Scientist: The starting design is a 64-residue minibinder against an HTH rpiR-type domain-containing protein from Trichococcus.

Target: MFTINRVNSLNELERLVYDYILRHPKELPGMKVKDVAEAVNVSSSTVMRFCKKMDCSGFSEFKYQYQHSLAQDVAVAVEQKDDELEYLLEFFSSVSQTGPQESMAAVMDRFIECEDKILLGNAGLQGQLVQYASYLLNAAGMTTRYFTDDSFRLRNLLDLGESGAILYFSVQQDEELALNKLCAAKALGYRIFVVSNYENVQVHKIADDILTYHVPMRDGVGSGGSSQLPVLYYVEALARRYGEHQVW

Starting binder: SDDDDIDLDIDEAEEEADEYPDHIFGQVLQYLIKKFRENPDDPEKQKILKKRMKFALKYLKENV

How does it sit?

Colleague: All structures and outcomes here are computed, not measured. Two binder helices lie against a mostly helical patch. Target residues there are numbered above 150; lower numbers are the binder's. From helix 2, Ile24, Phe25 and Val28 gather around target Ala184, while Tyr31 touches Leu188 and hydrogen-bonds to Asp159. From helix 3, Arg52, Phe55 and Tyr59 together cover target Cys183, Ala187 and Leu188.

Scientist: Ile24 rests against target Lys181 and Ala184. Is binding up, down or flat after I24E?

Colleague: Down, by prediction, and the candidate has no reliable placement. Glutamate probably pays a price for burying its charge against alanine's methyl group.

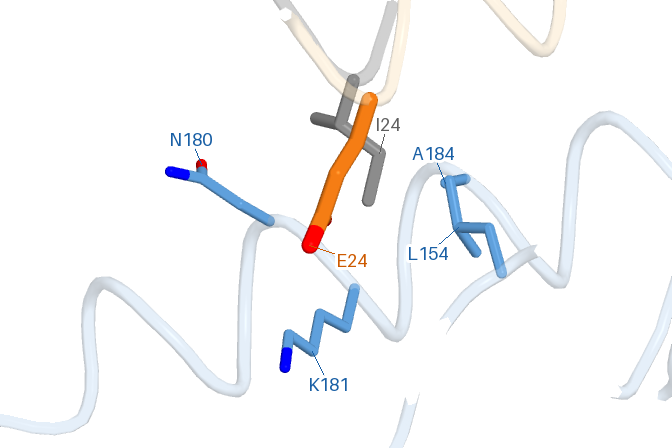
I24E, with the old side chain gray, the new one orange, and target Leu154, Asn180, Lys181 and Ala184 blue. The close-ups each come from a single predicted structure, whose polar contacts are dashed; a bond that most other predictions lack is treated as absent in the text.

Scientist: Phe25 touches target Asn180, Cys183 and Ala184, Tyr59 touches Cys183, and Leu49 has no steady partner. Does I24S/F25Q/L49I/Y59Q make the association less stable?

Colleague: Yes, it is predicted to be far less stable, with no clear pose. Turning three packing side chains small or polar likely erodes the hydrophobic face.

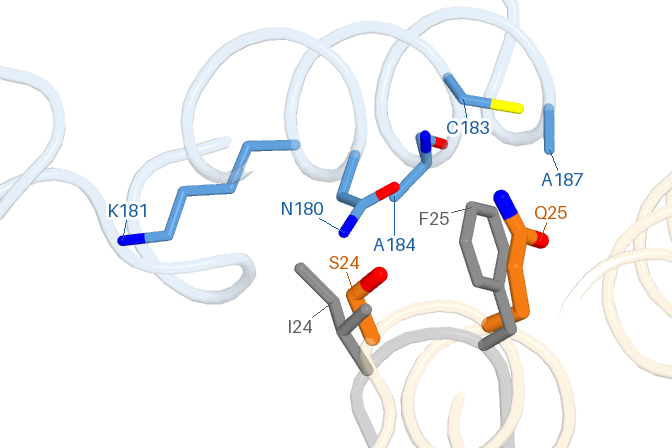
F25Q and I24S near target Asn180, Cys183 and Ala184.

Scientist: Arg52 lies against target Ala187 and Leu188 and hydrogen-bonds to the Leu188 backbone. Would you keep R52K or drop it?

Colleague: Drop it; modelled binding suffers, and the new contacts are uncertain. Lysine keeps the charge, so arginine's reach or its flat, hydrogen-bonding tip may matter.

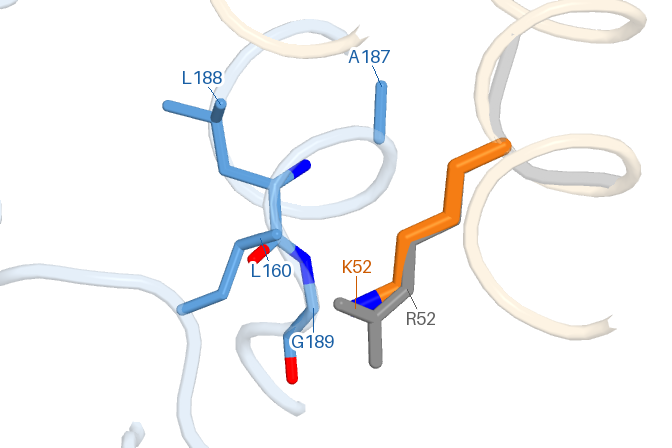
R52K laid onto the parent's pose, near target Ala187 and Leu188.

Scientist: How does I24S alone, beside target Lys181 and Ala184, alter the interaction?

Colleague: The predicted interaction is diminished, and no dependable pose emerges. Serine is probably too small and polar to replace isoleucine's packing.

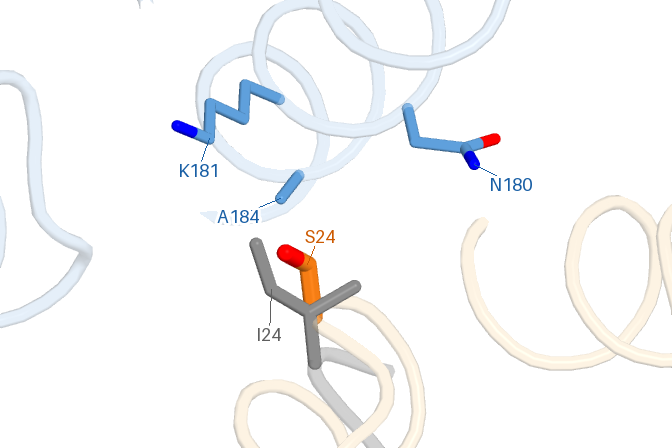
I24S beside target Asn180, Lys181 and Ala184.

Scientist: If R52Q replaces the arginine bonded to the target backbone, should we expect improvement?

Colleague: No, expect a decline, with the placement unresolved. Glutamine can donate hydrogen bonds, but may be too short to make this one.

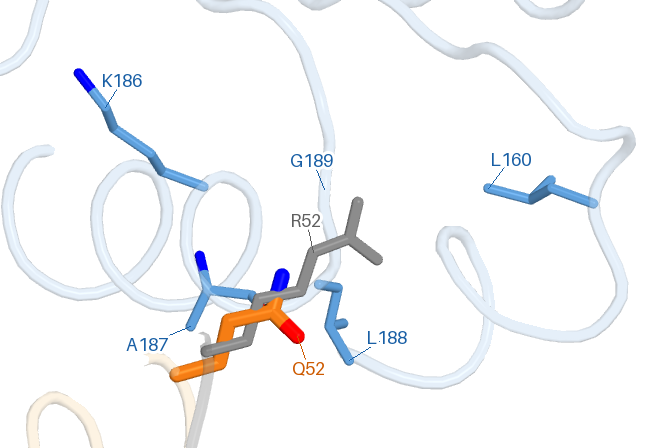
R52Q near target Ala187, Leu188 and Gly189.

Scientist: Phe25 sits firmly on the target, whereas Gln27 only grazes Leu154, Leu32 grazes Ala187 and Leu188, and Asn63 grazes Asn180. Up, down or flat after F25R/Q27Y/L32V/N63L?

Colleague: Far down in the prediction, leaving no trustworthy contacts. A charge in place of Phe25's ring is a plausible cause, but that replacement isn't isolated.

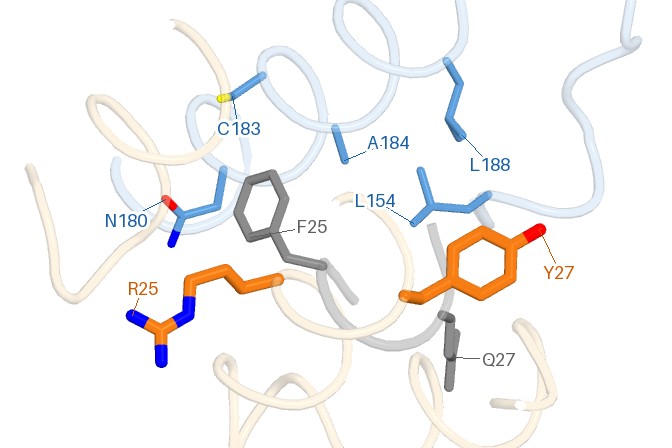
F25R and Q27Y near target Leu154, Cys183 and Ala184.

Scientist: Does R52M, where arginine meets target Ala187 and Leu188, destabilize the association?

Colleague: Yes, computed stability falls sharply, and the pose is uncertain. Methionine offers packing but neither charge nor a hydrogen-bond donor, perhaps explaining why it fares worse than lysine or glutamine.

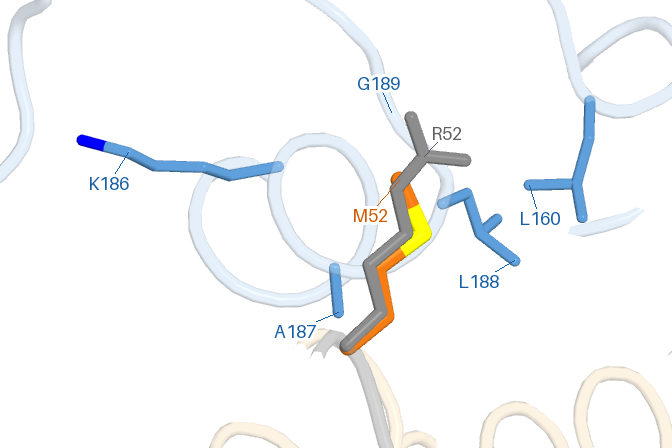
R52M overlaid on the parent's pose, near target Ala187 and Leu188.

Scientist: Val28 nestles among target Leu154, Ala184 and Leu188, and Phe55 covers Cys183 and Ala187. Leu32 makes slight contact, and Ile48 nothing steady. Keep or drop V28H/L32I/I48N/F55V?

Colleague: Drop it; predicted binding suffers badly, with no settled arrangement. Histidine may crowd valine's space, and F55V may leave a gap, though their effects can't be separated.

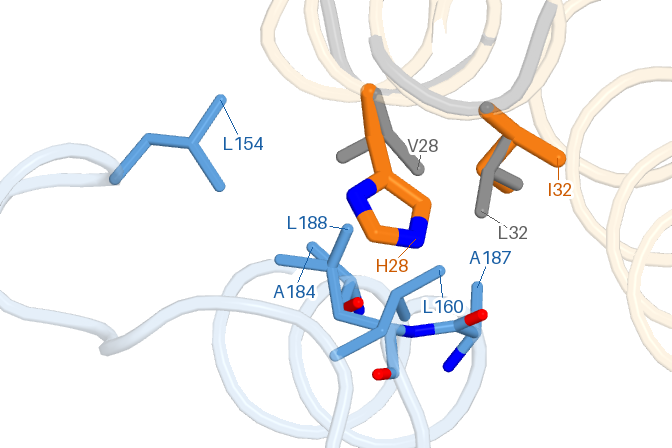
V28H and L32I on the parent's pose, near target Leu154, Ala184 and Leu188.

Scientist: L32E/R52P/Y59M/N63D changes two light contacts, plus the arginine on target Leu188 and the tyrosine on Cys183. What happens to the interaction?

Colleague: It is greatly diminished in the model, which cannot place the binder reliably. Proline likely disrupts helix 3, and glutamate brings charge near nonpolar surface; either could contribute.

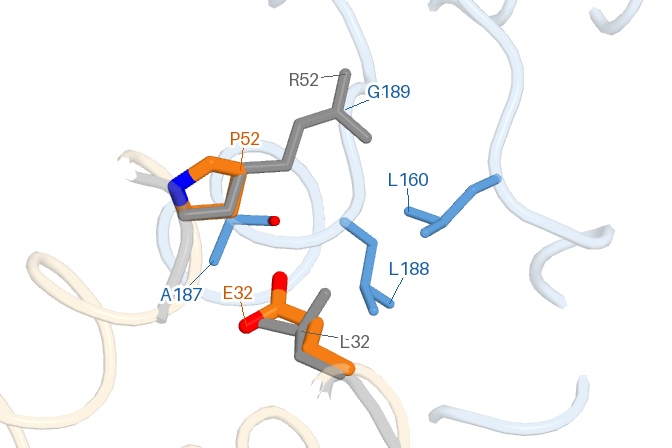
R52P and L32E on the parent's pose, near target Ala187 and Leu188.

Scientist: Leu32 only brushes target Ala187 and Leu188. Should we expect L32Y to improve the binder?

Colleague: No, expect a steep decline. There is no clear pose to explain it, but tyrosine may be too bulky for this spot.

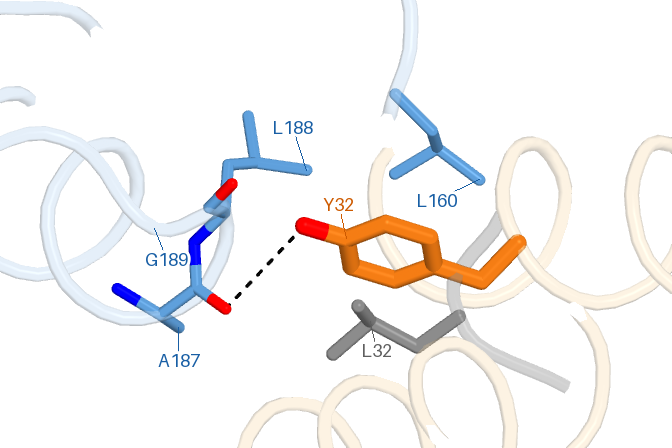
L32Y near target Leu160, Ala187 and Leu188.

Scientist: Lys45, on helix 3, has no lasting target contact. Up, down or flat after K45Y?

Colleague: Up, by prediction, so this candidate becomes the parent. Tyr45 lies against Glu162, in a target loop, and hydrogen-bonds to it, while Arg52 gains a salt bridge to the same glutamate. That probably adds a polar anchor beside the hydrophobic patch.

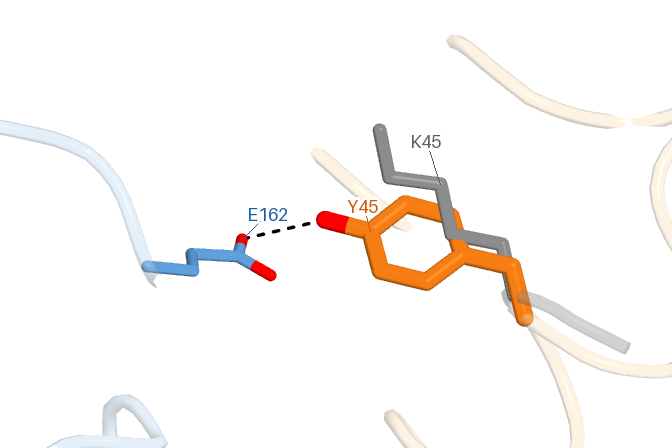
K45Y beside target Glu162.

Scientist: In this parent, Ile24 touches target Leu154, Lys181 and Ala184, Gln27 touches Leu154, Lys35 skims Glu162, and Tyr59 meets Cys183. Does I24K/Q27H/K35E/Y59M make the association less stable?

Colleague: Yes, far less stable as modelled, without a credible pose. Like charges may repel, Lys24 near target Lys181 and Glu35 near target Glu162, but neither is tested alone.

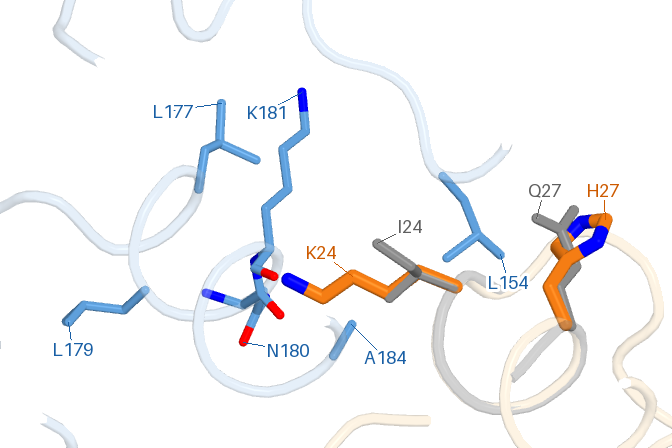
I24K and Q27H on the parent's pose, near target Leu154, Lys181 and Ala184.

Scientist: Would you keep or drop I24L, at that same contact with Leu154, Lys181 and Ala184?

Colleague: Either way; predicted binding hardly shifts, so the parent stays. Leu24 keeps Leu154 and Ala184 and trades Lys181 for Asn180, while Arg52 picks up target Gly189. Similar nonpolar bulk apparently serves equally well.

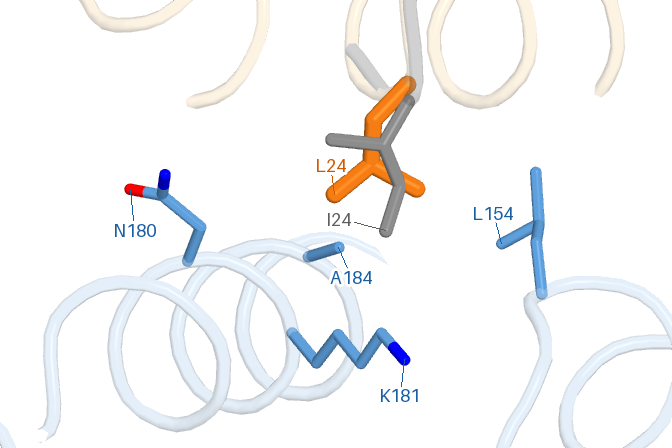
I24L among target Leu154, Asn180, Lys181 and Ala184.

Scientist: Asp2 sits in a binder loop with no steady target contact. How does D2S alter the interaction?

Colleague: It leaves the computed interaction essentially unaltered and isn't carried forward. Serine finds no partner either, presumably being too far away.

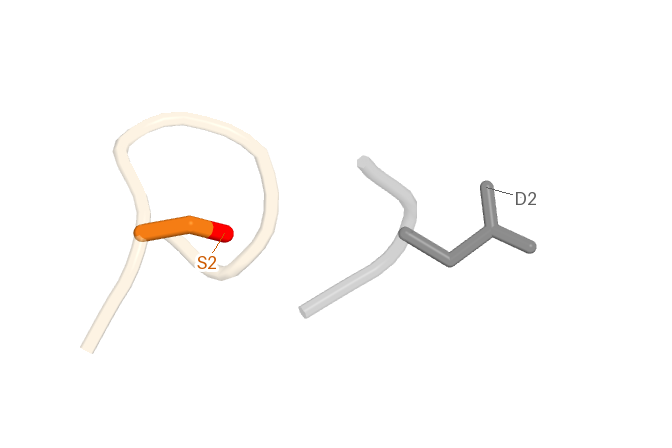
D2S, with the parent laid onto the new pose and no target residue close enough to draw.

Scientist: Ile24 still meets target Leu154, Lys181 and Ala184, Tyr31 now rests on Leu158 and Leu188, Tyr59 touches Cys183, and Lys50 has no regular contact. Should we expect improvement from I24L/Y31H/K50R/Y59I?

Colleague: Yes, improvement is expected, and all four join K45Y in the parent. Leu24 adds Asn180, His31 and Ile59 keep their predecessors' partners, Arg50 stays unengaged, and Val28 loses Leu154. These contacts don't clearly explain the gain. Since I24L alone is neutral, the other replacements or the combination likely matter.

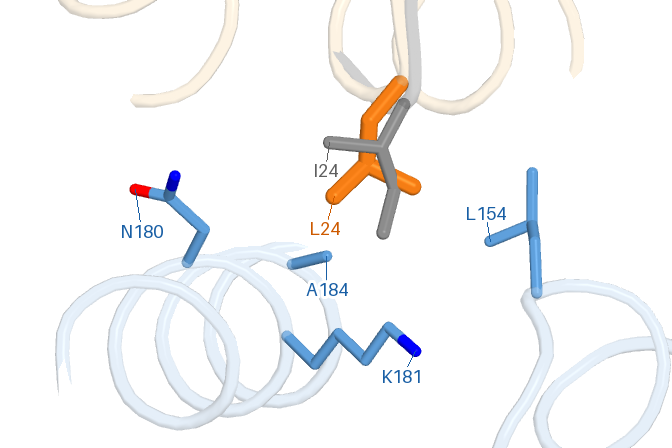
I24L near target Leu154, Asn180, Lys181 and Ala184.

Scientist: Asn63, near the end of helix 3, now has no consistent target contact. Up, down or flat after N63Q?

Colleague: Predicted binding goes up, making this the parent. Gln63 hydrogen-bonds to target Asn180, while Leu24 lets go of Asn180 and Lys181. The extra methylene probably brings the amide within reach.

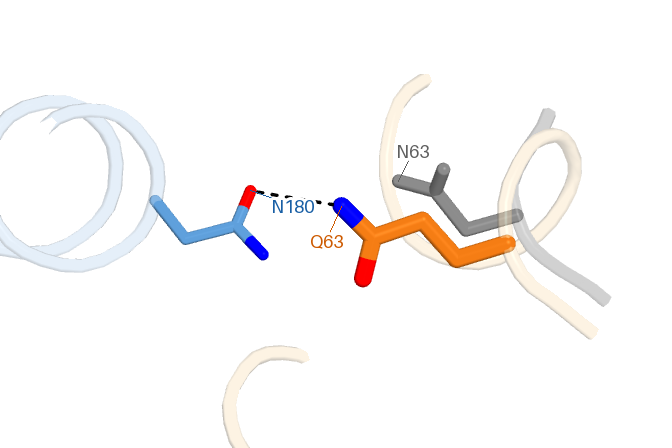
N63Q beside target Asn180.

Scientist: Leu32 still lightly touches target Ala187 and Leu188. Does L32R make the association less stable?

Colleague: Yes, it is predicted to be much less stable, with no reliable pose. As with tyrosine, a larger, more polar side chain seems to fit poorly here.

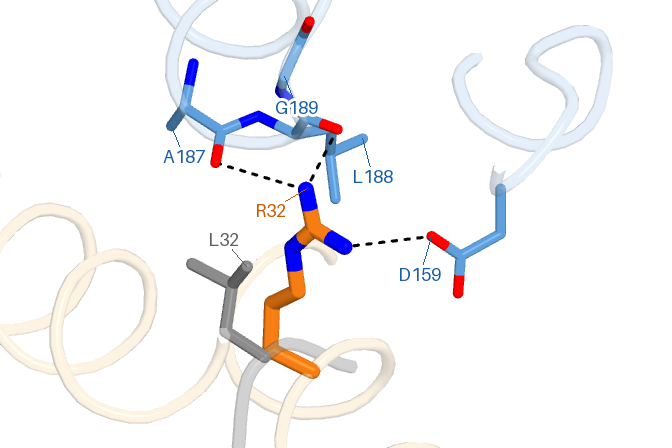
L32R near target Asp159, Ala187 and Leu188.

Scientist: Which design comes out best overall?

Colleague: The one carrying I24L/Y31H/K45Y/K50R/Y59I/N63Q. It is predicted to bind far better than the start, with a confidently modelled interface.

Its sequence: SDDDDIDLDIDEAEEEADEYPDHLFGQVLQHLIKKFRENPDDPEYQKILRKRMKFALKILKEQV

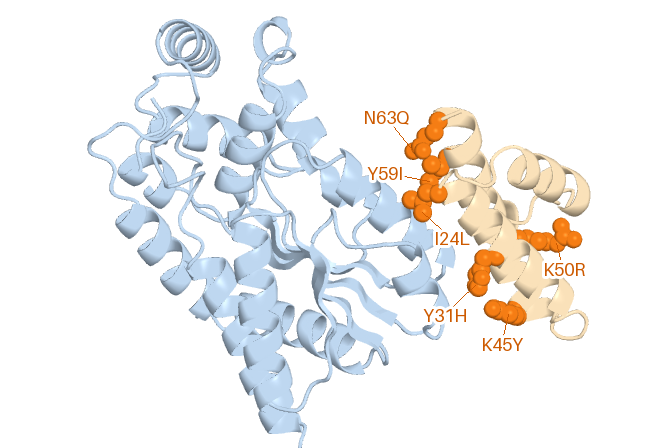
The final complex, with the target pale blue, the binder pale orange, and side chains that differ from the start as orange spheres.

Scientist: What does this target want from a binder?

Colleague: The predictions favor a nonpolar center with polar contacts at its edges. On helix 2, leucine or isoleucine at 24, Phe25 and Val28 surround target Ala184, with Gln27 on Leu154 and a ring at 31 on Leu158 and Leu188. On helix 3, Phe55 and a hydrophobic residue at 59 cover Cys183. Of these, only position 24 is varied alone, so the other preferences are less certain.

At the edges, they favor Tyr45 and Arg52 engaging target Glu162, and Gln63 reaching Asn180. They disfavor glutamate or serine at 24, tyrosine or arginine at 32 despite leucine's light contact there, and every replacement tried for Arg52, even lysine.